# Questions on a Small Helical Binder for a Paracoccus Sigma-70-like Protein

## The two chains and the site

The target is a Sigma-70-like protein from Paracoccus, and the sequence shown may be only one domain of it. Proteins of the sigma-70 family guide bacterial RNA polymerase to promoters.

Target sequence: MTEQAPLHKFQITVETATGCVTHVVRAATKQAAMERALRPYPGALVVRVDHLSEVADAPKIVRLRPADRARREMIGILRGRGYSLADIAEALNISVERALTLLEAA

Starting binder, 76 residues: SSKFDHLSSKELEEKMKKLFEYMKNIPDEKFREKMEMAFDLYNVWAEKGNSDPEIYNTKKSVLVSLLKEKIDKKNQ

In silico complex, binder last:
Amino acid sequence: MTEQAPLHKFQITVETATGCVTHVVRAATKQAAMERALRPYPGALVVRVDHLSEVADAPKIVRLRPADRARREMIGILRGRGYSLADIAEALNISVERALTLLEAA
Amino acid sequence: SSKFDHLSSKELEEKMKKLFEYMKNIPDEKFREKMEMAFDLYNVWAEKGNSDPEIYNTKKSVLVSLLKEKIDKKNQ
Repeated sequence: MTEQAPLHKFQITVETATGCVTHVVRAATKQAAMERALRPYPGALVVRVDHLSEVADAPKIVRLRPADRARREMIGILRGRGYSLADIAEALNISVERALTLLEAA
Repeated sequence: SSKFDHLSSKELEEKMKKLFEYMKNIPDEKFREKMEMAFDLYNVWAEKGNSDPEIYNTKKSVLVSLLKEKIDKKNQ
């Protein structure tokens, strides 16, 4: 599992409780870029995505599987809304240990 | 790999709309099964390079609402 996708630069605007924040994020896919931009702001919304460039000499990123990225995103949002990890894990049909692992994954 | 990889973005959006609506009123056993399908559809759709954040936010919001309501019902 040493092969990695090339990175791209994305400009992501998220709407947070205190206003819109714009980030330039490097990621292999648009979905990964959006997830990274949202990570500091649980419950925020992506309001704009712009692909800026392909990064020919960018560092490789080891990614979660696509399904696991979606799970991590949902866990983060629900945690930010005050739900317990145990309740979230049960709704997602995963163990609490798995949910914690997804939260801690890069 | 997913059995939905061959569908267009529009087909995926329609399948998600139907599935998410169906999931609002089903028993817990079926909800678990359909949640796996919902994540599969959502991820395949997202990976196809959807550039419209409004559609992304809408699909995300519905999926969050399904999970939220599942948790809320269990805690009754």

The structures and the verdicts on binding below are all computed; none of them has been measured at the bench.

In the starting model, helices 2 and 3 of the binder do most of the work. Helix 2 lies near target residues P66, A70, R71 and M74, where binder F39 sits among nonpolar side chains and binder E36 forms a salt bridge with target R71. Helix 3 runs from target E73, M74 and I77 toward Y83, D87, E90 and A91. Binder L67 and I71 supply nonpolar contacts there, and binder K74 pairs with target E90.

## Binder E36 and E47, and the far end of helix 3

Q: The first candidate carries two edits on helix 2, E36M and E47P. In the parent sequence, E36 forms a salt bridge with target R71 and E47 forms one with target R69. What happens when both acids go?

A: The pair is predicted to weaken binding, so the parent sequence stays. The model settles on no reliable placement for either new side chain. A likely reason is the loss of two negative charges facing arginines, though the edits come together and their effects can't be separated.

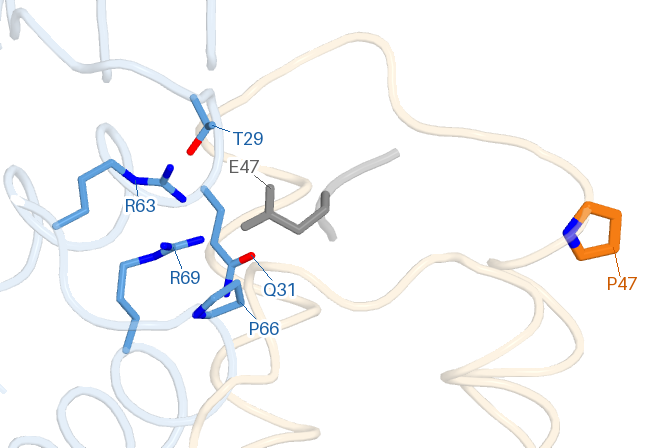
The E47P edit, with the old side chain in gray, the new one in orange and target residues T29, Q31, R63, P66 and R69 in blue, the variant being laid onto the earlier design's pose. These views use one predicted model apiece and draw its polar contacts as dashes; the text goes by what most predictions agree on, which may be fewer bonds.

Q: The next candidate makes one edit, E47R, which reverses the charge of the residue that pairs with target R69. Does the complex tolerate it?

A: The edit is computed to be roughly neutral, and it is not carried forward. R47 makes no lasting contact with the target. Nearby, binder N43 reaches target A67 but loses its hydrogen bond to the backbone of P66, while binder A46 and P53 lose contacts with Q31 and V46. The salt bridge to R69 probably contributes little in this model.

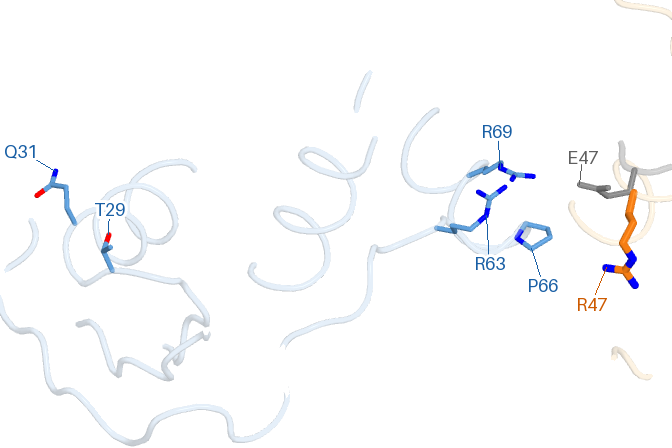
The E47R edit, shown with target residues T29, Q31, R63, P66 and R69.

Q: On helix 3, binder K68 rests against target Y83. The edit K68W offers a large aromatic side chain in its place. Is that an improvement?

A: K68W is predicted to destabilize the complex, and the parent sequence is kept. No dependable position emerges for the tryptophan, so its contacts can't be read. Its bulk may be hard to accommodate here.

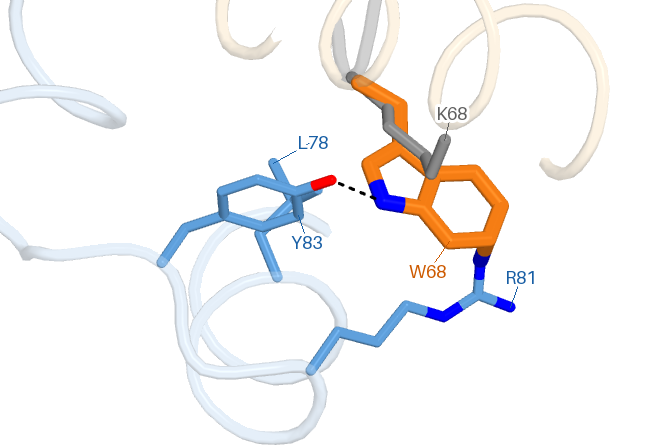
The K68W edit, shown with target residues L78, R81 and Y83.

Q: Two conservative edits arrive together: E47D shortens the acid that pairs with target R69, and I71L reshapes a side chain touching target Y83, D87, I88 and A91. How does the candidate fare?

A: It is computed to be strongly unfavorable and is dropped. Neither new side chain is placed with confidence. Both edits preserve the general chemistry, so the contacts offer no clear explanation, and this candidate alone can't say which edit is responsible.

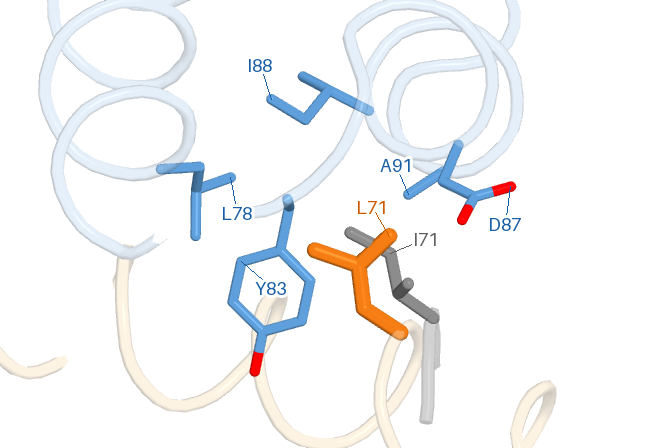
The I71L edit, shown with target residues L78, Y83, D87, I88 and A91.

Q: E36Q keeps nearly the size of the glutamate that forms a salt bridge with target R71, but removes its charge. Is a polar group enough?

A: The edit is predicted to weaken binding, and E36 remains. Q36 still forms a hydrogen bond with R71, so contact survives while the charge pairing does not. That missing charge is the likely cause.

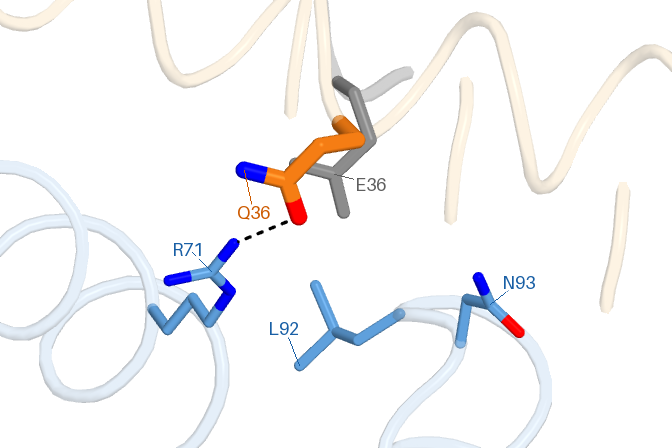
The E36Q edit, shown with target residues R71, L92 and N93.

## Binder position 60, facing target E73

Q: Binder K60 forms a salt bridge with target E73, hydrogen-bonds to the backbone of A44, and lies against M74 and I77. K60M keeps a long side chain without the charge. What follows?

A: This candidate is computed to be unfavorable, leaving the parent sequence unchanged. The methionine has no reliably modelled position. Losing the positive charge opposite E73 is the probable reason.

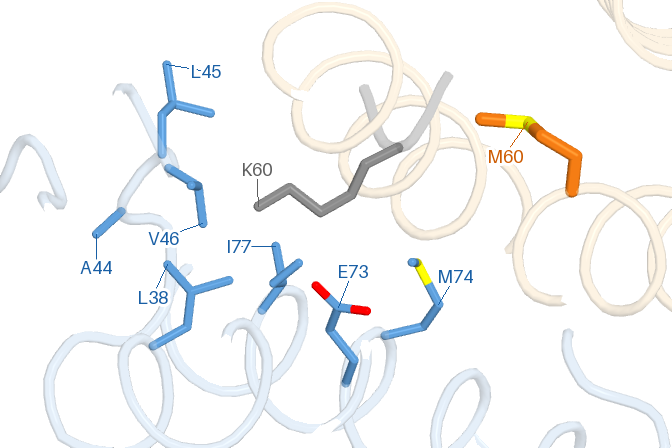
The K60M edit, laid onto the earlier design's pose, with target residues L38, A44, L45, V46, E73, M74 and I77.

Q: K60R changes the same residue but keeps its positive charge. Can arginine replace lysine?

A: It is predicted to strengthen binding, and R60 enters the parent sequence. The salt bridge with E73, the hydrogen bond to the backbone of A44 and the contact with I77 all persist, while the contact with M74 goes. Retained charge fits the result, but these contacts don't show why arginine should outdo lysine.

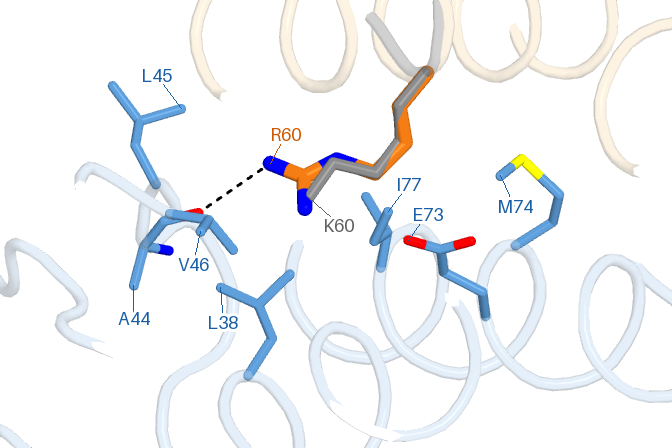
The K60R edit, shown with target residues L38, A44, L45, V46, E73, M74 and I77.

## Binder position 43 and the end of helix 3

Q: The next candidate combines N43Q on helix 2 with K68I on helix 3. In the parent sequence, N43 touches target P66 and hydrogen-bonds to its backbone, and K68 lies against Y83. What does the pair do?

A: Together the edits are predicted to stabilize the complex, and both are carried forward. Q43 now touches R65, P66 and A67 and hydrogen-bonds to the backbone of A67. I68 meets L78, R81 and Y83. Elsewhere, binder E36 gains a hydrogen bond to N93 and A46 a contact with P66, while Y42 loses its hydrogen bond to E73. The longer amide and the nonpolar isoleucine may both help, but neither is tested alone.

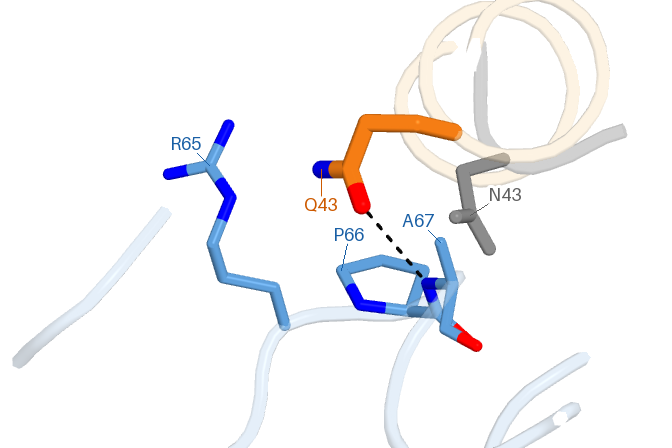
The N43Q edit, shown with target residues R65, P66 and A67, the old binder being laid onto the new pose.

Q: Binder K70 touches target A91, a small nonpolar residue. K70I replaces the charged chain with a greasy one. Does it suit A91 better?

A: K70I is computed to be highly unfavorable, so K70 stays. The whole binder takes a different pose, in which I70 has no lasting contact with the target. Removing the positive charge may matter, although the contact with A91 doesn't explain why.

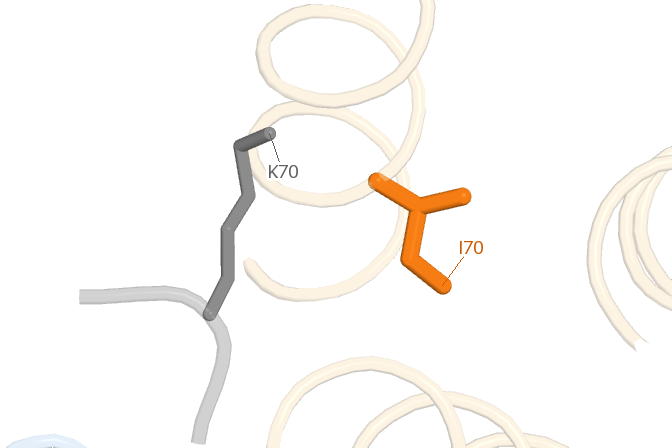
The K70I edit, with the old binder laid onto the new pose and no target residue close enough to be drawn.

Q: Now Q43L and K70E are tried as a pair. Q43 touches target R65, P66 and A67 and hydrogen-bonds to the backbone of A67; K70 touches A91. Does the complex hold?

A: The pair is predicted to destabilize it severely, and neither edit is kept. Neither new residue is confidently placed. Leucine can't make the side-chain hydrogen bond of Q43, and glutamate reverses the charge at position 70; either change could contribute.

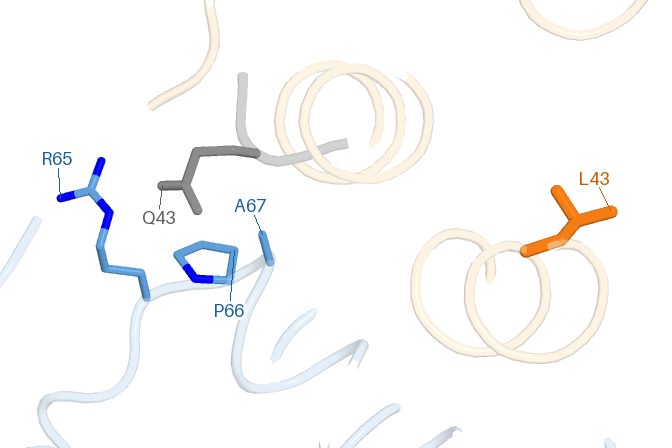
The Q43L edit, laid onto the earlier design's pose, with target residues R65, P66 and A67.

Q: Binder I71 sits among target Y83, D87, I88 and A91. What if I71D puts an acid there?

A: A large loss is expected: the edit is predicted to weaken binding greatly, and I71 is retained. The new side chain lacks a trustworthy position. A negative charge is a poor match for nonpolar neighbors and for acidic D87.

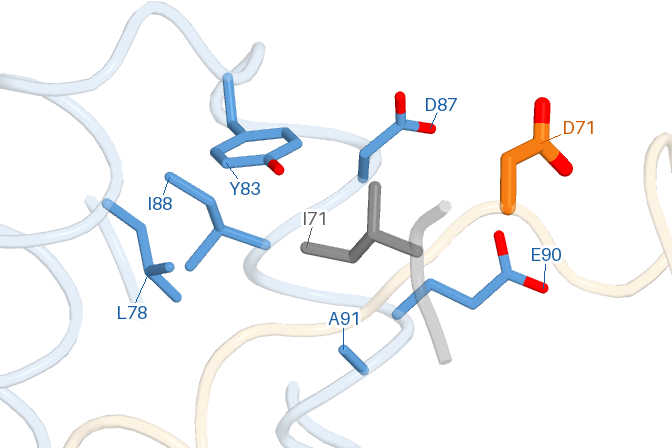
The I71D edit, laid onto the earlier design's pose, with target residues L78, Y83, D87, I88, E90 and A91.

## The middle and end of helix 3

Q: R60K and S65R come together. R60 forms a salt bridge with target E73, touches L38 and hydrogen-bonds to the backbone of A44; S65 has no lasting target contact. What is the combined effect?

A: The pair is computed to be favorable, and the parent sequence takes both edits, returning position 60 to lysine. K60 keeps the salt bridge with E73 and touches M74 and I77, but loses the bond to A44. R65 still makes no steady contact. Binder Y56 gains E73, and L67 loses M74. These contacts don't settle which edit helps.

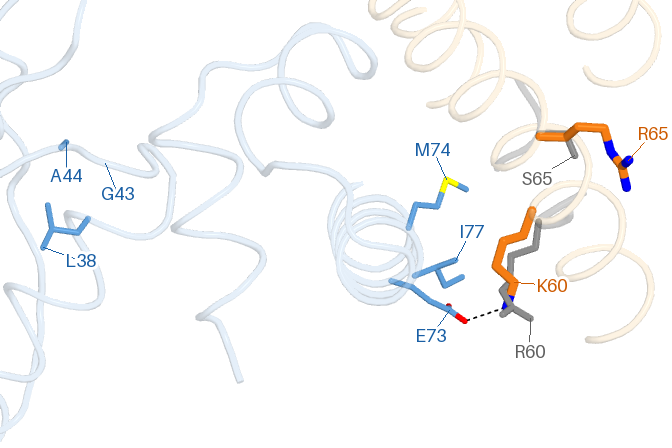
The R60K and S65R edits, shown with target residues L38, G43, A44, E73, M74 and I77.

Q: Two aromatic edits follow, V64F and N75Y. V64 touches target M74 and I77, and N75 hydrogen-bonds to D87. Do larger rings help?

A: The candidate is predicted to destabilize the complex by a wide margin and is rejected. Yet F64 touches A70, E73, M74 and I77, and Y75 meets Y83 while keeping its bond to D87. Binder Y56 loses its contacts with E73, and K60 loses M74. Added bulk may disturb these neighbors, but the two edits can't be told apart.

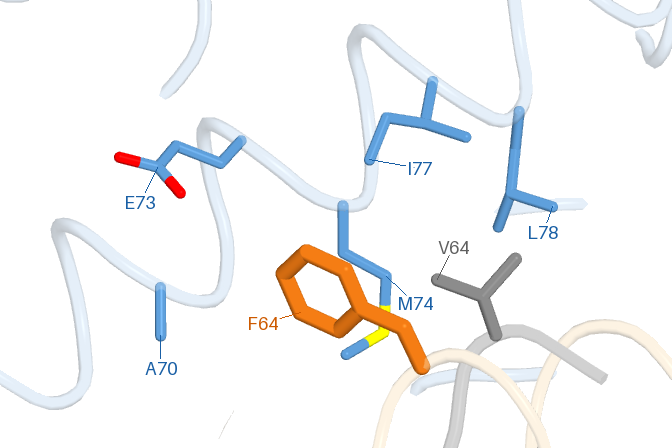
The V64F edit, shown with target residues A70, E73, M74, I77 and L78.

Q: Binder K59 has no steady target contact. K59M exchanges its charge for a flexible nonpolar chain. Does this matter?

A: It does: K59M is predicted to strengthen binding, and M59 joins the parent sequence. The new side chain only grazes target A70 and M74. Binder E47 gains P66 and K70 regains A91, while F39 loses A70 and Y42 loses A67 and A70. A nonpolar chain suits A70 and M74, though such light contact explains the gain only in part.

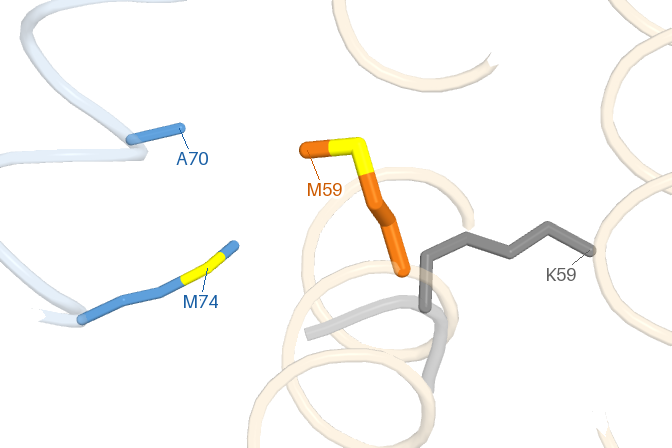
The K59M edit, shown with target residues A70 and M74.

Q: K70M applies a similar exchange to the lysine that touches target A91. Does methionine work here too?

A: K70M is computed to be strongly unfavorable, and K70 stays. The binder shifts to another pose and M70 finds no lasting contact. Losing the positive charge is again a possible cause, but the contacts don't prove it.

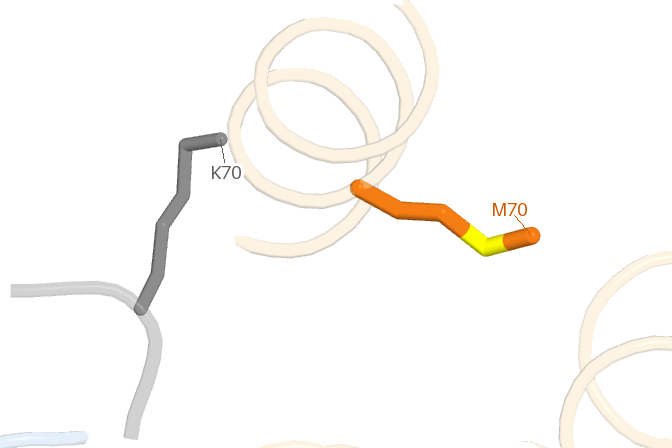
The K70M edit, with the old binder laid onto the new pose and no target residue close enough to be drawn.

## Helix 2 against target P66 to M74, and binder I71

Q: Binder F39 sits against target A67, R71, M74 and L92. F39Q makes this side chain polar. Can hydrogen bonds stand in for the ring?

A: The edit is predicted to weaken binding severely, so F39 remains. Q39 does hydrogen-bond to R71 and to the backbone of L92, but Y42 loses P66, and Q43 loses R65 and its bond to the backbone of A67. The new polar bonds probably don't repay the lost nonpolar contact.

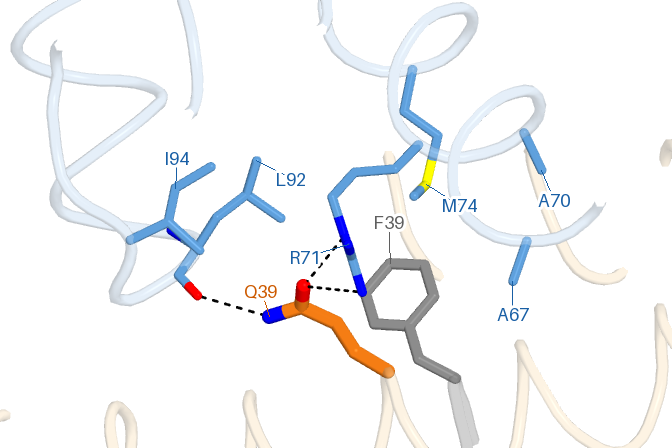
The F39Q edit, shown with target residues A67, A70, R71, M74, L92 and I94.

Q: Binder A46 is a small residue against target P66. What does the long, charged side chain of A46K do?

A: It is computed to be very unfavorable, and the alanine is kept. The lysine's position is not reliably modelled. It is probably too large for a spot that alanine fills against the proline.

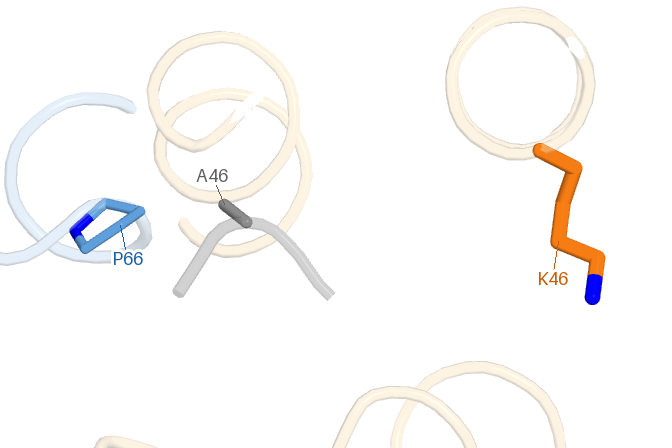
The A46K edit, laid onto the earlier design's pose, with target residue P66.

Q: E36R and Q43G alter helix 2 at two points. E36 forms a salt bridge with target R71; Q43 touches R65 and A67 and hydrogen-bonds to the backbone of A67. What is the result?

A: The pair is predicted to destabilize the complex heavily, and the parent sequence is unchanged. Neither replacement is placed with confidence. R36 would put like charges together at R71, and G43 has no side chain to bond with A67; their shares remain unknown.

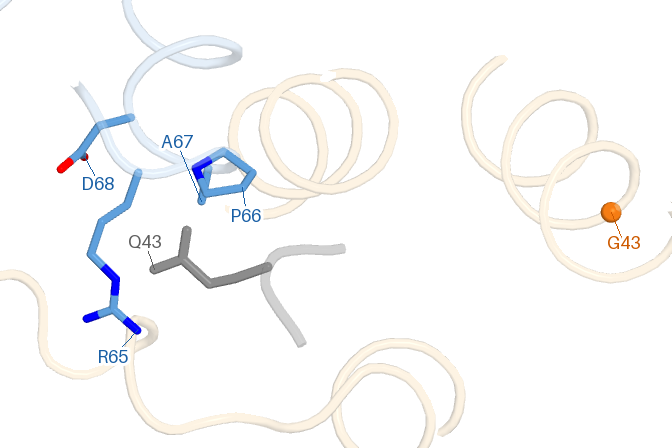
The Q43G edit, laid onto the earlier design's pose, with target residues R65, P66, A67 and D68.

Q: I71L now stands alone, in the present parent sequence. I71 touches target Y83, D87, I88 and A91. Is leucine equivalent?

A: Nearly so: the edit is computed to be neutral, and I71 is kept. L71 holds all four contacts and adds L78, while binder D72 loses Y83, K74 loses a contact with E90, and N75 loses its bond to D87. Similar size and nonpolar character plausibly explain the small effect.

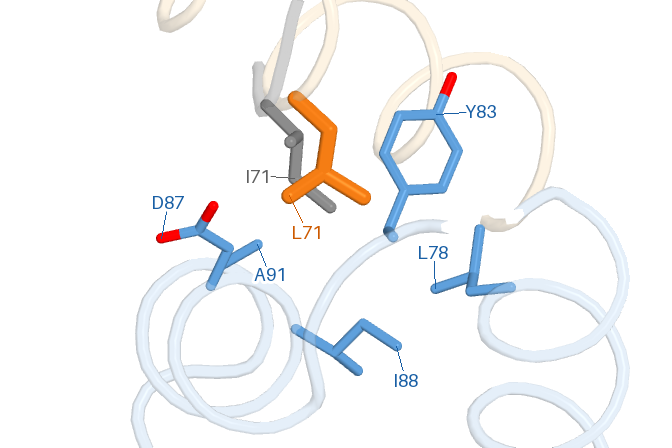
The I71L edit, shown with target residues L78, Y83, D87, I88 and A91.

## The final design

The best design is the parent sequence left by K59M. It differs from the starting binder by N43Q, K59M, S65R and K68I, with lysine back at position 60, and is predicted to bind far more strongly than the start.

Final binder: SSKFDHLSSKELEEKMKKLFEYMKNIPDEKFREKMEMAFDLYQVWAEKGNSDPEIYNTMKSVLVRLLIEKIDKKNQ

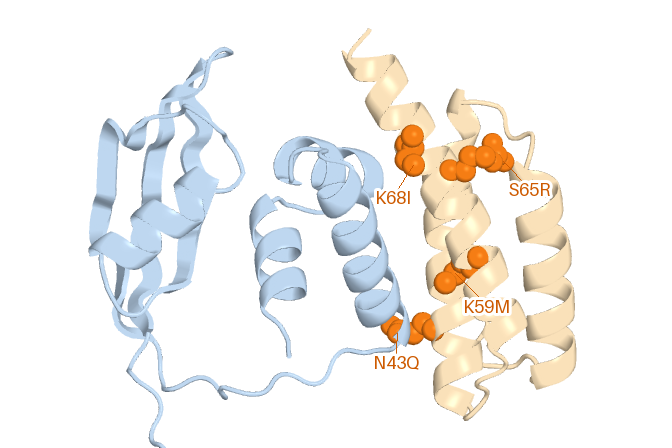
The whole final complex, with the target in pale blue, the binder in pale orange and the side chains that differ from the start as orange spheres.

## What this target wants from a binder

On helix 2, the predictions favor an aromatic, nonpolar residue at F39, among target A67, R71, M74 and L92; glutamine there is costly despite its new hydrogen bonds. They favor a negative charge at E36, opposite target R71, since neutral glutamine alone is worse. A46 should stay small beside P66. Glutamine is the favored choice at position 43, where it reaches the backbone of A67, but every edit there was paired with another. E47 is less clear: arginine alone is neutral, while proline and aspartate appear only in losing pairs.

On helix 3, position 60 wants a positive charge facing target E73. Lysine and arginine both serve, and methionine does not. I71 should be nonpolar beside Y83, I88 and A91; leucine is tolerated in the later parent sequence and aspartate is not. K70 is best left as lysine, though its contact with A91 does not reveal why. Methionine at 59 is favored near A70 and M74. Isoleucine at 68 belongs to a winning pair, whereas tryptophan there is unfavorable. The benefit of arginine at 65 remains unproven, as does the separate harm of aromatic residues at 64 and 75.

Overall, the predictions favor a nonpolar core framed by charges opposite to the target's own. They warn against putting polar or charged groups into that core, and against assuming that an extra contact means a better binder.